Mutational analysis of a minibinder against an opine dehydrogenase domain-containing protein

The target was an opine dehydrogenase domain-containing protein from Ochrophyta.

Target sequence: MRLSTLAQLLLLTSSTTVAWTTVPNNANTCRSLSQTTSLNASRGAKKWSRKKAWLEKRGFTEESEPLSATTSTNSSSETSSSSSSGLCTVVGGGRIGSLLSSKGETILLKRGDTIDPDGSGPILLATRNDALDSIVDNCPPNRRKDLVFLQNGYLDTFLESKGLLDNTQALLYLSVPALGVEAVDGITSVNPEGLTASTGEWAQALSDRLGSLDLKCNVVGMEEYRPAMFEKLIWISTYMLVGTAKSCTSVGQAGSDYTALVESVVTELVTAVSKKEGISFPEGTMARLAAYTDVVSDFPCGVKEFEWRNQYFYNLGDEECPIHNGLLRECAEGGKLGFELP

Starting binder sequence: GEEEFSEEYQERIFELTEEALDELQELIEDFEEFLEETEDEEDREDIEELIEELQHAREVLQYYKDNENAKGIVKYVRRYGPYFESLKEGIE

Predicted structure:
């Protein structure tokens, strides 16, 4: 059977040895190691099996796979967990939720499922930001303290309105390229300790779960967490916006082709946050953001979840954020936003 | 990573990348056909997301190829290649 071109390219580019990493004096062309594409695709399947296999791997809501097996295994089954990670409830079966449920004792819930009022342990919210209101409102009052917020963006207004500002939060720099694909940690040349951080009562439990997956997580106090959270908000609000406004293929192109503009926006937003929030950023912001951009250089650009991200700066006004807001209007005039600017 | 890719290795990467762009286009077209046959709103949204991911993959690989950036291709294929191969095998 002839391998597809994608499979041939994958084999050629796979390198865990030096067999083809140097000048080819060994003449052993391109077969360094067999790295089996281990995804359990349904072979011999027809079109309907392809859709089903894809849905299963993407974690889509049509009974594709993870919830039926996980629920039975995690609750009262005889599955013994000797993992160092304690019980977690995970809400959301997408990329992050599936990752967090892949090891360790887990109760996996869809966003509409009921949180057990008699349960214990952290409740990891691996959903989009727009699901948070419903999840919090439907959470049993005695379990609200156990909610762990993993979302990108500025959450303080929402959390304050729910009385949950003291809840555990995490700033996830890891990425899951697709459902079922191995996660890439947010380790950079500038931050070899990793950029993922968590604060709050359940931060250590989250760190333990991520550690069981070989992913770093720094447990920190709120004083250290807040500048880090705003720094990521600035990264999102800058690189995704510049890349969209300039029609870049990826955030890496935004960083390389529009460096001066990126630096101007970052400087503007750092100044605005420092003034508004009364915080100080550790020196070296641009170096940290550039190093992270190198790690995720192929991420597509897009202004998403505006109400939770760029809106923070948009609402500061044009006197504070003239470059940022000008770029948003440029995107809007160019038809590059999926929403109307307020 | 490696300081120097041989010229032969780079040329092989570019050749396979050109053919892989065609294969990704075939995947896009196949899922566009399934999108037309799909009525469920949630399924349509998920299929549209996959199509966008495939389109972006083509744009990135084309960009790296046009700039003769073999290292960019290698990094990208190592990260996403297993996923795209699984999709190709599922379709046949």
């Amino acid at each position: 059977m002839r391998l597809s071109t994608l499979a041939q390219l994958l084999l050629l580019t796979s390198s865990t040895t030096v067999a083809w990493t140097t000048v080819p004096n060994n003449a052993n062309t391109c077969r360094s190691l067999s790295q089996t594409t281990s995804l359990n695709a349904s072979r011999g399947a027809k079109k309907w099996s392809r859709k089903k296999a894809w849905l299963e791997k993407r974690g889509f809501t049509e009974e594709s796979e993870p919830l039926s097996a996980t629920t039975s295994t995690n609750s009262s089954s005889e599955t013994s967990s000797s993992s160092s990670s304690g019980l977690c409830t995970v809400v959301g079966g997408g990329r992050i939720g599936s990752l967090l449920s892949s090891k360790g004792e887990t109760i996996l819930l869809k966003r509409g499922d009921t949180i057990d009022p008699d349960g214990s342990g952290p409740i990891l919210l691996a959903t989009r930001n727009d699901a948070l209101d419903s999840i919090v409102d439907n959470c049993p009052p005695n379990r609200r303290k156990d909610l762990v917020f993993l979302q990108n963006g500025y959450l303080d207004t929402f959390l304050e309105s729910k009385g949950l500002l003291d809840n555990t939060q995490a700033l996830l720099y890891l990425s899951v390229p697709a459902l079922g694909v191995e996660a890439v940690d947010g380790i950079t040349s500038v931050n070899p300790e990793g950029l993922t951080a968590s604060t709050g009562e359940w931060a250590q439990a989250l760190s333990d779960r991520l550690g069981s997956l070989d992913l770093k997580c720094n447990v920190v106090g709120m004083e250290e967490y807040r500048p880090a959270m705003f720094e990521k908000l600035i990264w999102i609000s800058t690189y995704m916006l510049v890349g969209t406004a300039k029609s870049c293929t990826s955030v890496g192109q935004a960083g390389s082709d529009y460096t001066a503009l990126v630096e101007s926006v970052v400087t503007e937003l750092v100044t605005a946050v420092s003034k508004k929030e009364g915080i100080s950023f550790p020196e070296g912001t641009m170096a940290r953001l550039a190093a992270y951009t190198d790690v995720v250089s192929d991420f597509p650009c897009g202004v998403k979840e505006f109400e939770w991200r760029n809106q923070y700066f948009y609402n500061l006004g044009d006197e504070e954020c003239p470059i940022h807001n000008g770029l948003l209007r440029e995107c809007a005039e160019g038809g590059k936003l999926g929403f109307e600017l307020p | 990573g490696e300081e120097e890719f041989s010229e032969e290795y780079q040329e092989r990467i570019f050749e396979l990348t050109e053919e892989a762009l065609d294969e990704l286009q075939e995947l896009i077209e196949d899922f566009e056909e399934f999108l037309e046959e799909t009525e469920d709103e949630e399924d349509r949204e998920d299929i549209e997301e996959l199509i966008e991911e495939l389109q972006h993959a083509r744009e990135v690989l084309q960009y790296y190829k046009d700039n003769e950036n073999a290292k960019g291709i290698v990094k990208y294929v190592r990260r996403y290649g297993p996923y795209f191969e699984s999709l190709k095998e599922g379709i046949e």

All structures and binding outcomes described here were computed rather than measured.

The first mutant, Arg12Lys/Glu19Asp, altered two residues in the binder's first helix that had rested against target Leu12 and Thr5, respectively. Its predicted affinity, set against the parent sequence, came out even. The mutant could not be placed reliably on the target, so its contacts were unknown, and these charge-preserving mutations were not kept.

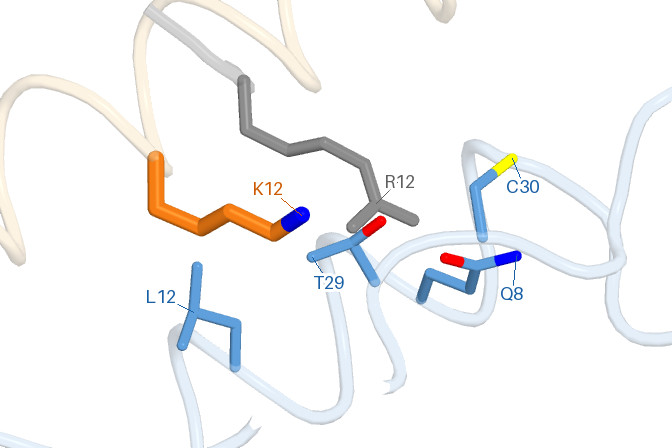
Binder mutation Arg12Lys, with the old side chain in gray, the new one in orange, and target Gln8, Leu12, Thr29 and Cys30 in blue. The close-ups each come from a single predicted structure, whose polar contacts are dashed; only those that persist from model to model count as bonds in the text.

Asp46Met replaced a second-helix residue that had no consistent partner on the target. This mutant was predicted to bind about as well as the parent sequence. The binder shifted and the methionine met target Phe60, but this hydrophobic contact apparently offered no net gain, and aspartate was retained.

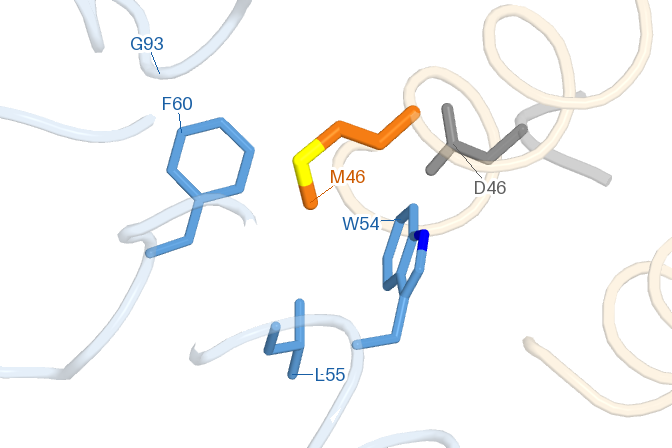
Binder mutation Asp46Met with target Trp54, Leu55, Phe60 and Gly93.

Phe84Tyr added a hydroxyl to a third-helix ring that grazed target Leu6. When it was introduced, the computed verdict for binding was no change. Tyrosine likewise only brushed Leu6, while the binder moved and its Ala20 lost contact with that leucine. Phenylalanine was kept.

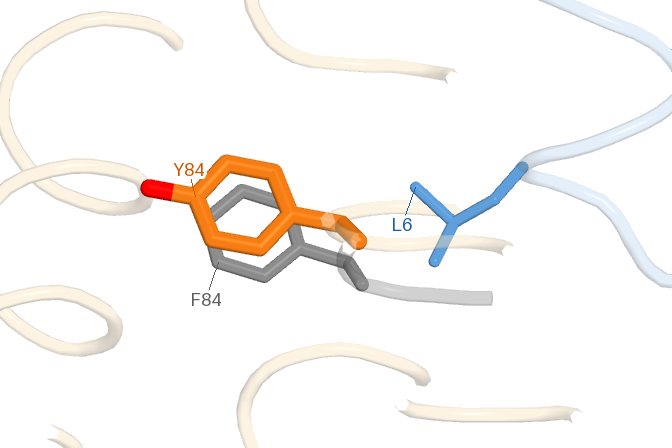
Binder mutation Phe84Tyr with target Leu6.

Leu24Gln/Tyr80Ile changed a first-helix leucine lying against target Leu6 and a third-helix tyrosine lying against target Pro177 and Asp298. In predicted affinity, the mutant fell behind the parent sequence and was discarded. No dependable binding geometry emerged. A polar amide beside a leucine or the loss of a broad aromatic face could have been costly, but the two effects were not separated.

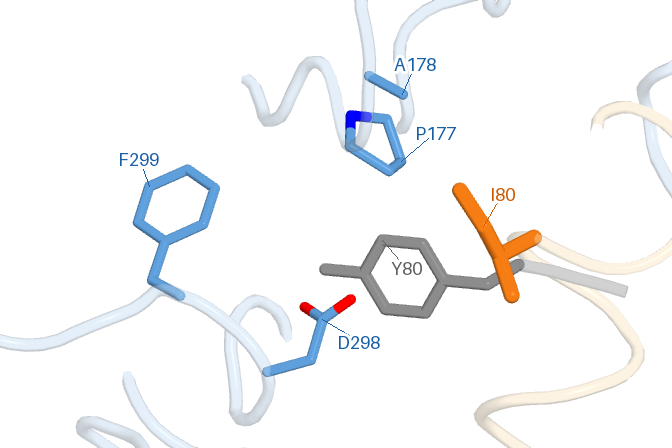
Binder mutation Tyr80Ile with target Pro177, Ala178, Asp298 and Phe299.

Leu16Phe/Ala20Gly affected the first helix, where Leu16 sat among target Thr5, Gln8, Leu9 and Leu12, and Ala20 touched target Leu6. Modelled binding proved much the same as before. With the mutant's placement uncertain, it was unclear how the larger ring and the missing methyl group were accommodated, and neither mutation was adopted.

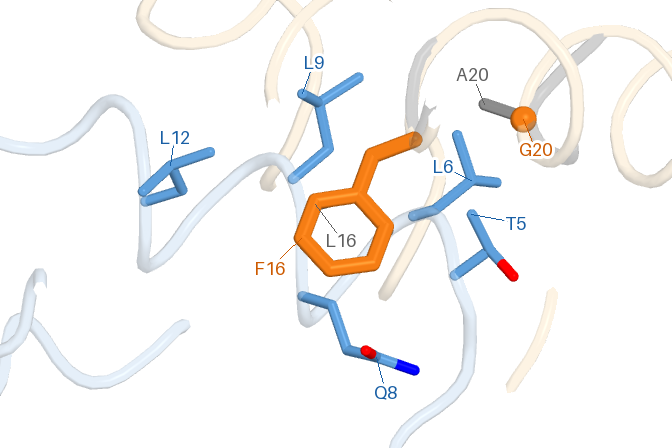
Binder mutations Leu16Phe/Ala20Gly, laid onto the parent pose, with target Thr5, Leu6, Gln8, Leu9 and Leu12.

Arg12His/Glu53Ala replaced the arginine beside target Leu12 and a second-helix glutamate that formed a salt bridge with target Arg95. With both introduced, the prediction was for unchanged binding, and the parent sequence stood. New contacts could not be assigned with confidence, although the result suggested that the salt bridge was dispensable.

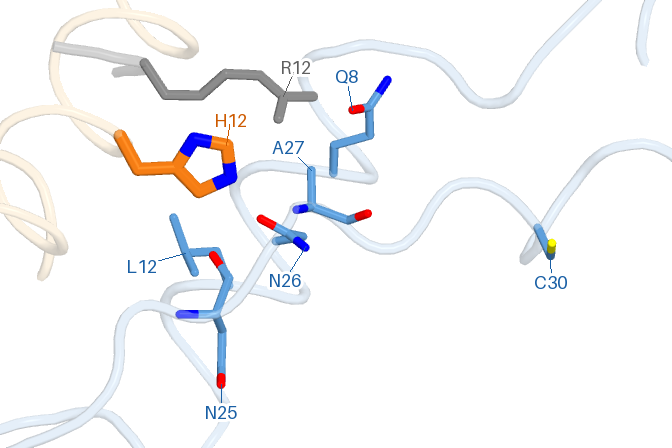
Binder mutation Arg12His with target Gln8, Leu12, Asn25, Asn26, Ala27 and Cys30.

Glu53Phe exchanged the same partner of target Arg95 for an aromatic residue. Its predicted affinity came out far ahead, and the mutant became the parent sequence. The ring settled against target Pro177 and Ala178 as the binder repositioned. Binder Asp40 and Glu42 gained salt bridges to target Lys110 and Arg111, respectively, and binder Asp46 reached target Leu179, while binder Lys75 lost its hydrogen bond to the backbone of target Asp294. Since alanine at position 53 had brought no gain alongside Arg12His, the benefit probably arose from covering the nonpolar loop, and from the accompanying contacts, more than from removing the charge.

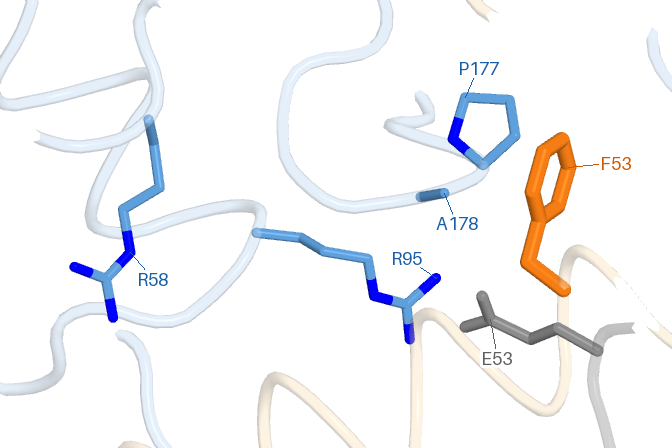
Binder mutation Glu53Phe with target Arg58, Arg95, Pro177 and Ala178.

Glu2Gly/Phe5Tyr lay in the binder's N-terminal loop, where Glu2 made no lasting contact and Phe5 skimmed target Ala19. The mutant was predicted to bind the target about equally well and was set aside. Glycine found no partner, tyrosine only brushed target Trp20, and binder Phe34 lost contact with target Trp48. The loop appeared to contribute little.

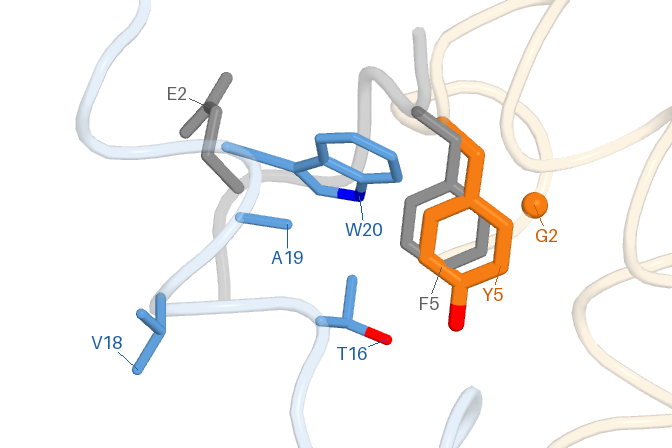
Binder mutations Glu2Gly/Phe5Tyr with target Thr16, Val18, Ala19 and Trp20.

Glu32Arg/Phe34Met altered the first helix, where Glu32 had no stable target contact and Phe34 leaned on target Trp48 and Lys51. The computed verdict was improvement, and both mutations were carried forward. Arg32 remained unengaged, whereas Met34 lay against target Lys51 and Leu55. Flexible methionine may have fitted this target helix better, or the charge reversal may have benefited the acidic binder, but neither mutation was tested alone.

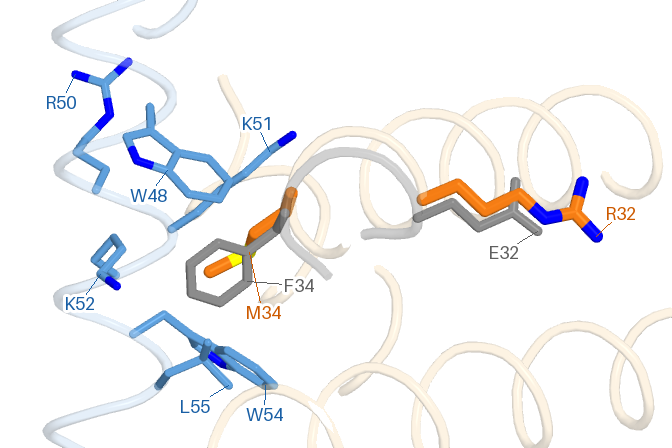
Binder mutations Glu32Arg/Phe34Met with target Trp48, Arg50, Lys51, Lys52, Trp54 and Leu55.

Leu50Thr replaced a second-helix leucine in contact with target Trp54. Set against the parent sequence, its predicted affinity came out behind, so leucine stayed. Threonine still touched Trp54, but being smaller and more polar it probably covered the indole less well, and its branching may have destabilized the helix.

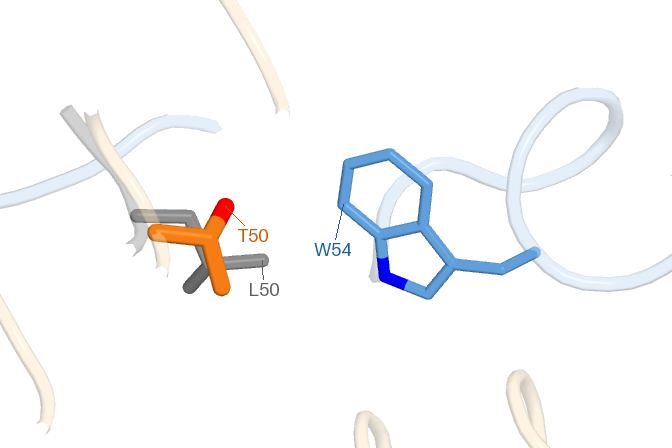
Binder mutation Leu50Thr with target Trp54.

Val60Leu lengthened a second-helix side chain that rested on target Thr249. This mutant was predicted to bind the target better and became the parent sequence. Leucine kept that contact and also reached target Asp298, while the hydrogen bond from binder His56 moved from the backbone of Thr249 to that of Asp298. The extra reach plausibly allowed one side chain to span two target loops.

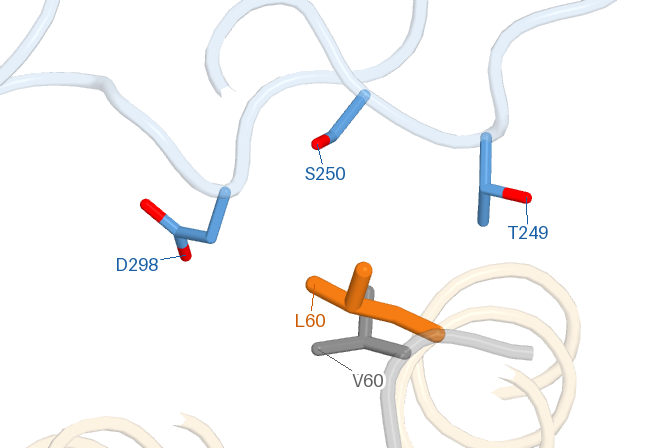
Binder mutation Val60Leu with target Thr249, Ser250 and Asp298.

Glu85Val removed a third-helix glutamate that touched target Leu6 and Ala7 and hydrogen-bonded to target Ser4 and the Ala7 backbone. Its introduction left computed binding essentially unchanged, and it was not retained. In a shifted pose, valine contacted target Leu6, Ala7 and Leu10, and binder Arg78 no longer lay against target Thr13. Added hydrophobic contact may have roughly offset the lost hydrogen bonds.

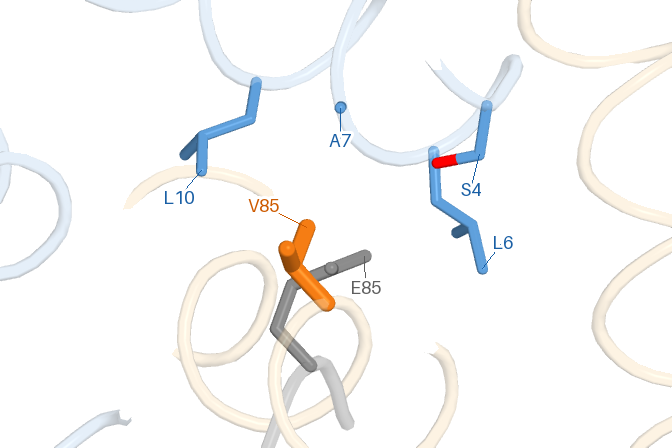
Binder mutation Glu85Val with target Ser4, Leu6, Ala7 and Leu10.

Arg79Asn shortened a third-helix residue that by then only grazed target Pro177 and Val184. Its predicted affinity was level with that of the parent sequence, which was kept. Asparagine lightly touched target Asp298, and the binder moved, bringing its Tyr9 against target Ala19. Binder Tyr80 lost its packing and hydrogen bond with Asp298, and binder Asp30 its salt bridge to target Lys47. The contacts did not explain why these losses were tolerated.

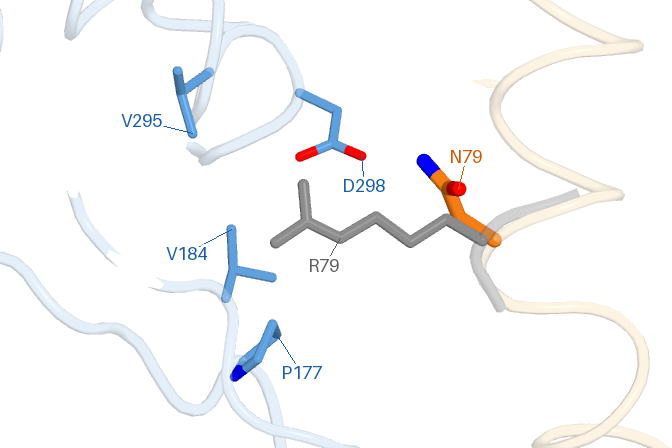
Binder mutation Arg79Asn with target Pro177, Val184, Val295 and Asp298.

Gly90Ala/Ile91Leu modified the binder's C-terminal loop, where Gly90 brushed target Arg50 and Ile91 had no persistent contact. The mutant was expected to bind about as well as the parent sequence and was not adopted. Neither new residue engaged the target, suggesting a peripheral role, although a shift separated binder Asp30 from target Lys47 and binder Leu87 from target Trp54.

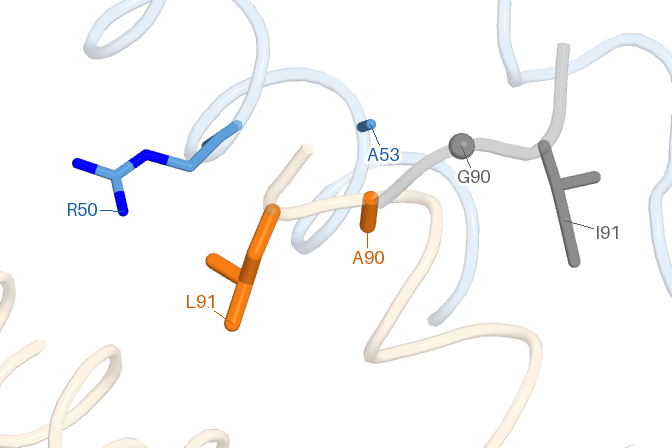
Binder mutations Gly90Ala/Ile91Leu, with the old binder laid onto the new pose, and target Arg50 and Ala53.

Glu85Trp placed a bulky ring where glutamate had engaged target Ser4, Leu6 and Ala7. The predicted verdict for binding was no change, and glutamate remained. Tryptophan lay against Ala7 alone, the binder shifted, and its Asp30 again lost the salt bridge to target Lys47. Together with Glu85Val, this implied that the glutamate's hydrogen bonds were replaceable.

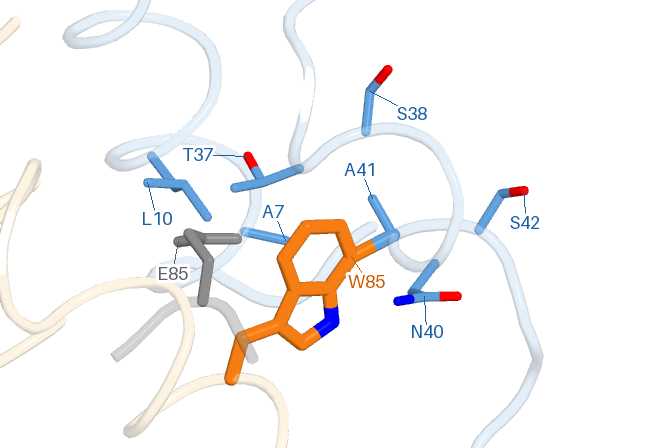
Binder mutation Glu85Trp with target Ala7, Leu10, Thr37, Ser38, Asn40, Ala41 and Ser42.

The best design overall carried Glu32Arg/Phe34Met/Glu53Phe/Val60Leu. It was predicted to bind far better than the starting design, and its interface was modelled with confidence.

Final binder sequence: GEEEFSEEYQERIFELTEEALDELQELIEDFREMLEETEDEEDREDIEELIEFLQHARELLQYYKDNENAKGIVKYVRRYGPYFESLKEGIE

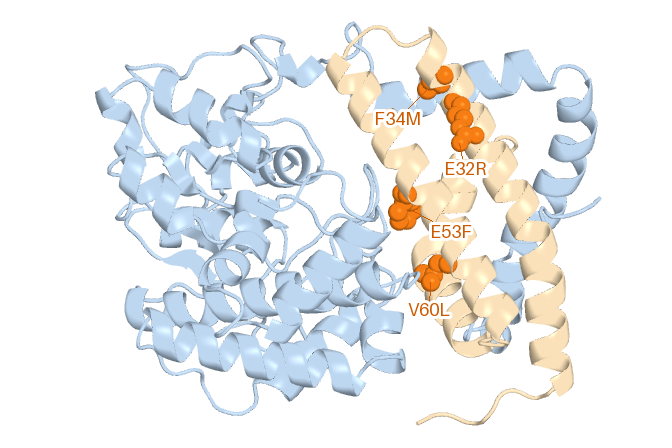
The final complex, with the target in pale blue, the binder in pale orange and the side chains that differ from the start as orange spheres.

Taken together, the predictions favored hydrophobic side chains along the binder's second helix: above all phenylalanine at position 53 against target Pro177 and Ala178, then leucine at 60 between target Thr249 and Asp298, and leucine at 50 near target Trp54. Binder Met34, facing target Trp48, Lys51 and Leu55, was favored jointly with Arg32. In the modelled interface, binder Tyr9, Ile13, Leu16, Leu24 and Val77 also covered the target's leucine-rich N-terminal helix, binder Glu23 hydrogen-bonded to the start of that helix, and binder Tyr80 and Tyr83 lined the target loop from Pro177 to Val181. Binder Glu42, Glu45 and Glu49 paired with target Lys110, Arg111 and Arg95, although these pairs were never probed by mutation. The predictions gave no advantage to the mutations tried in the binder's terminal loops or at positions 46, 79, 84 and 85, and they disfavored both a small polar threonine at 50 and the combination of glutamine at 24 with isoleucine at 80.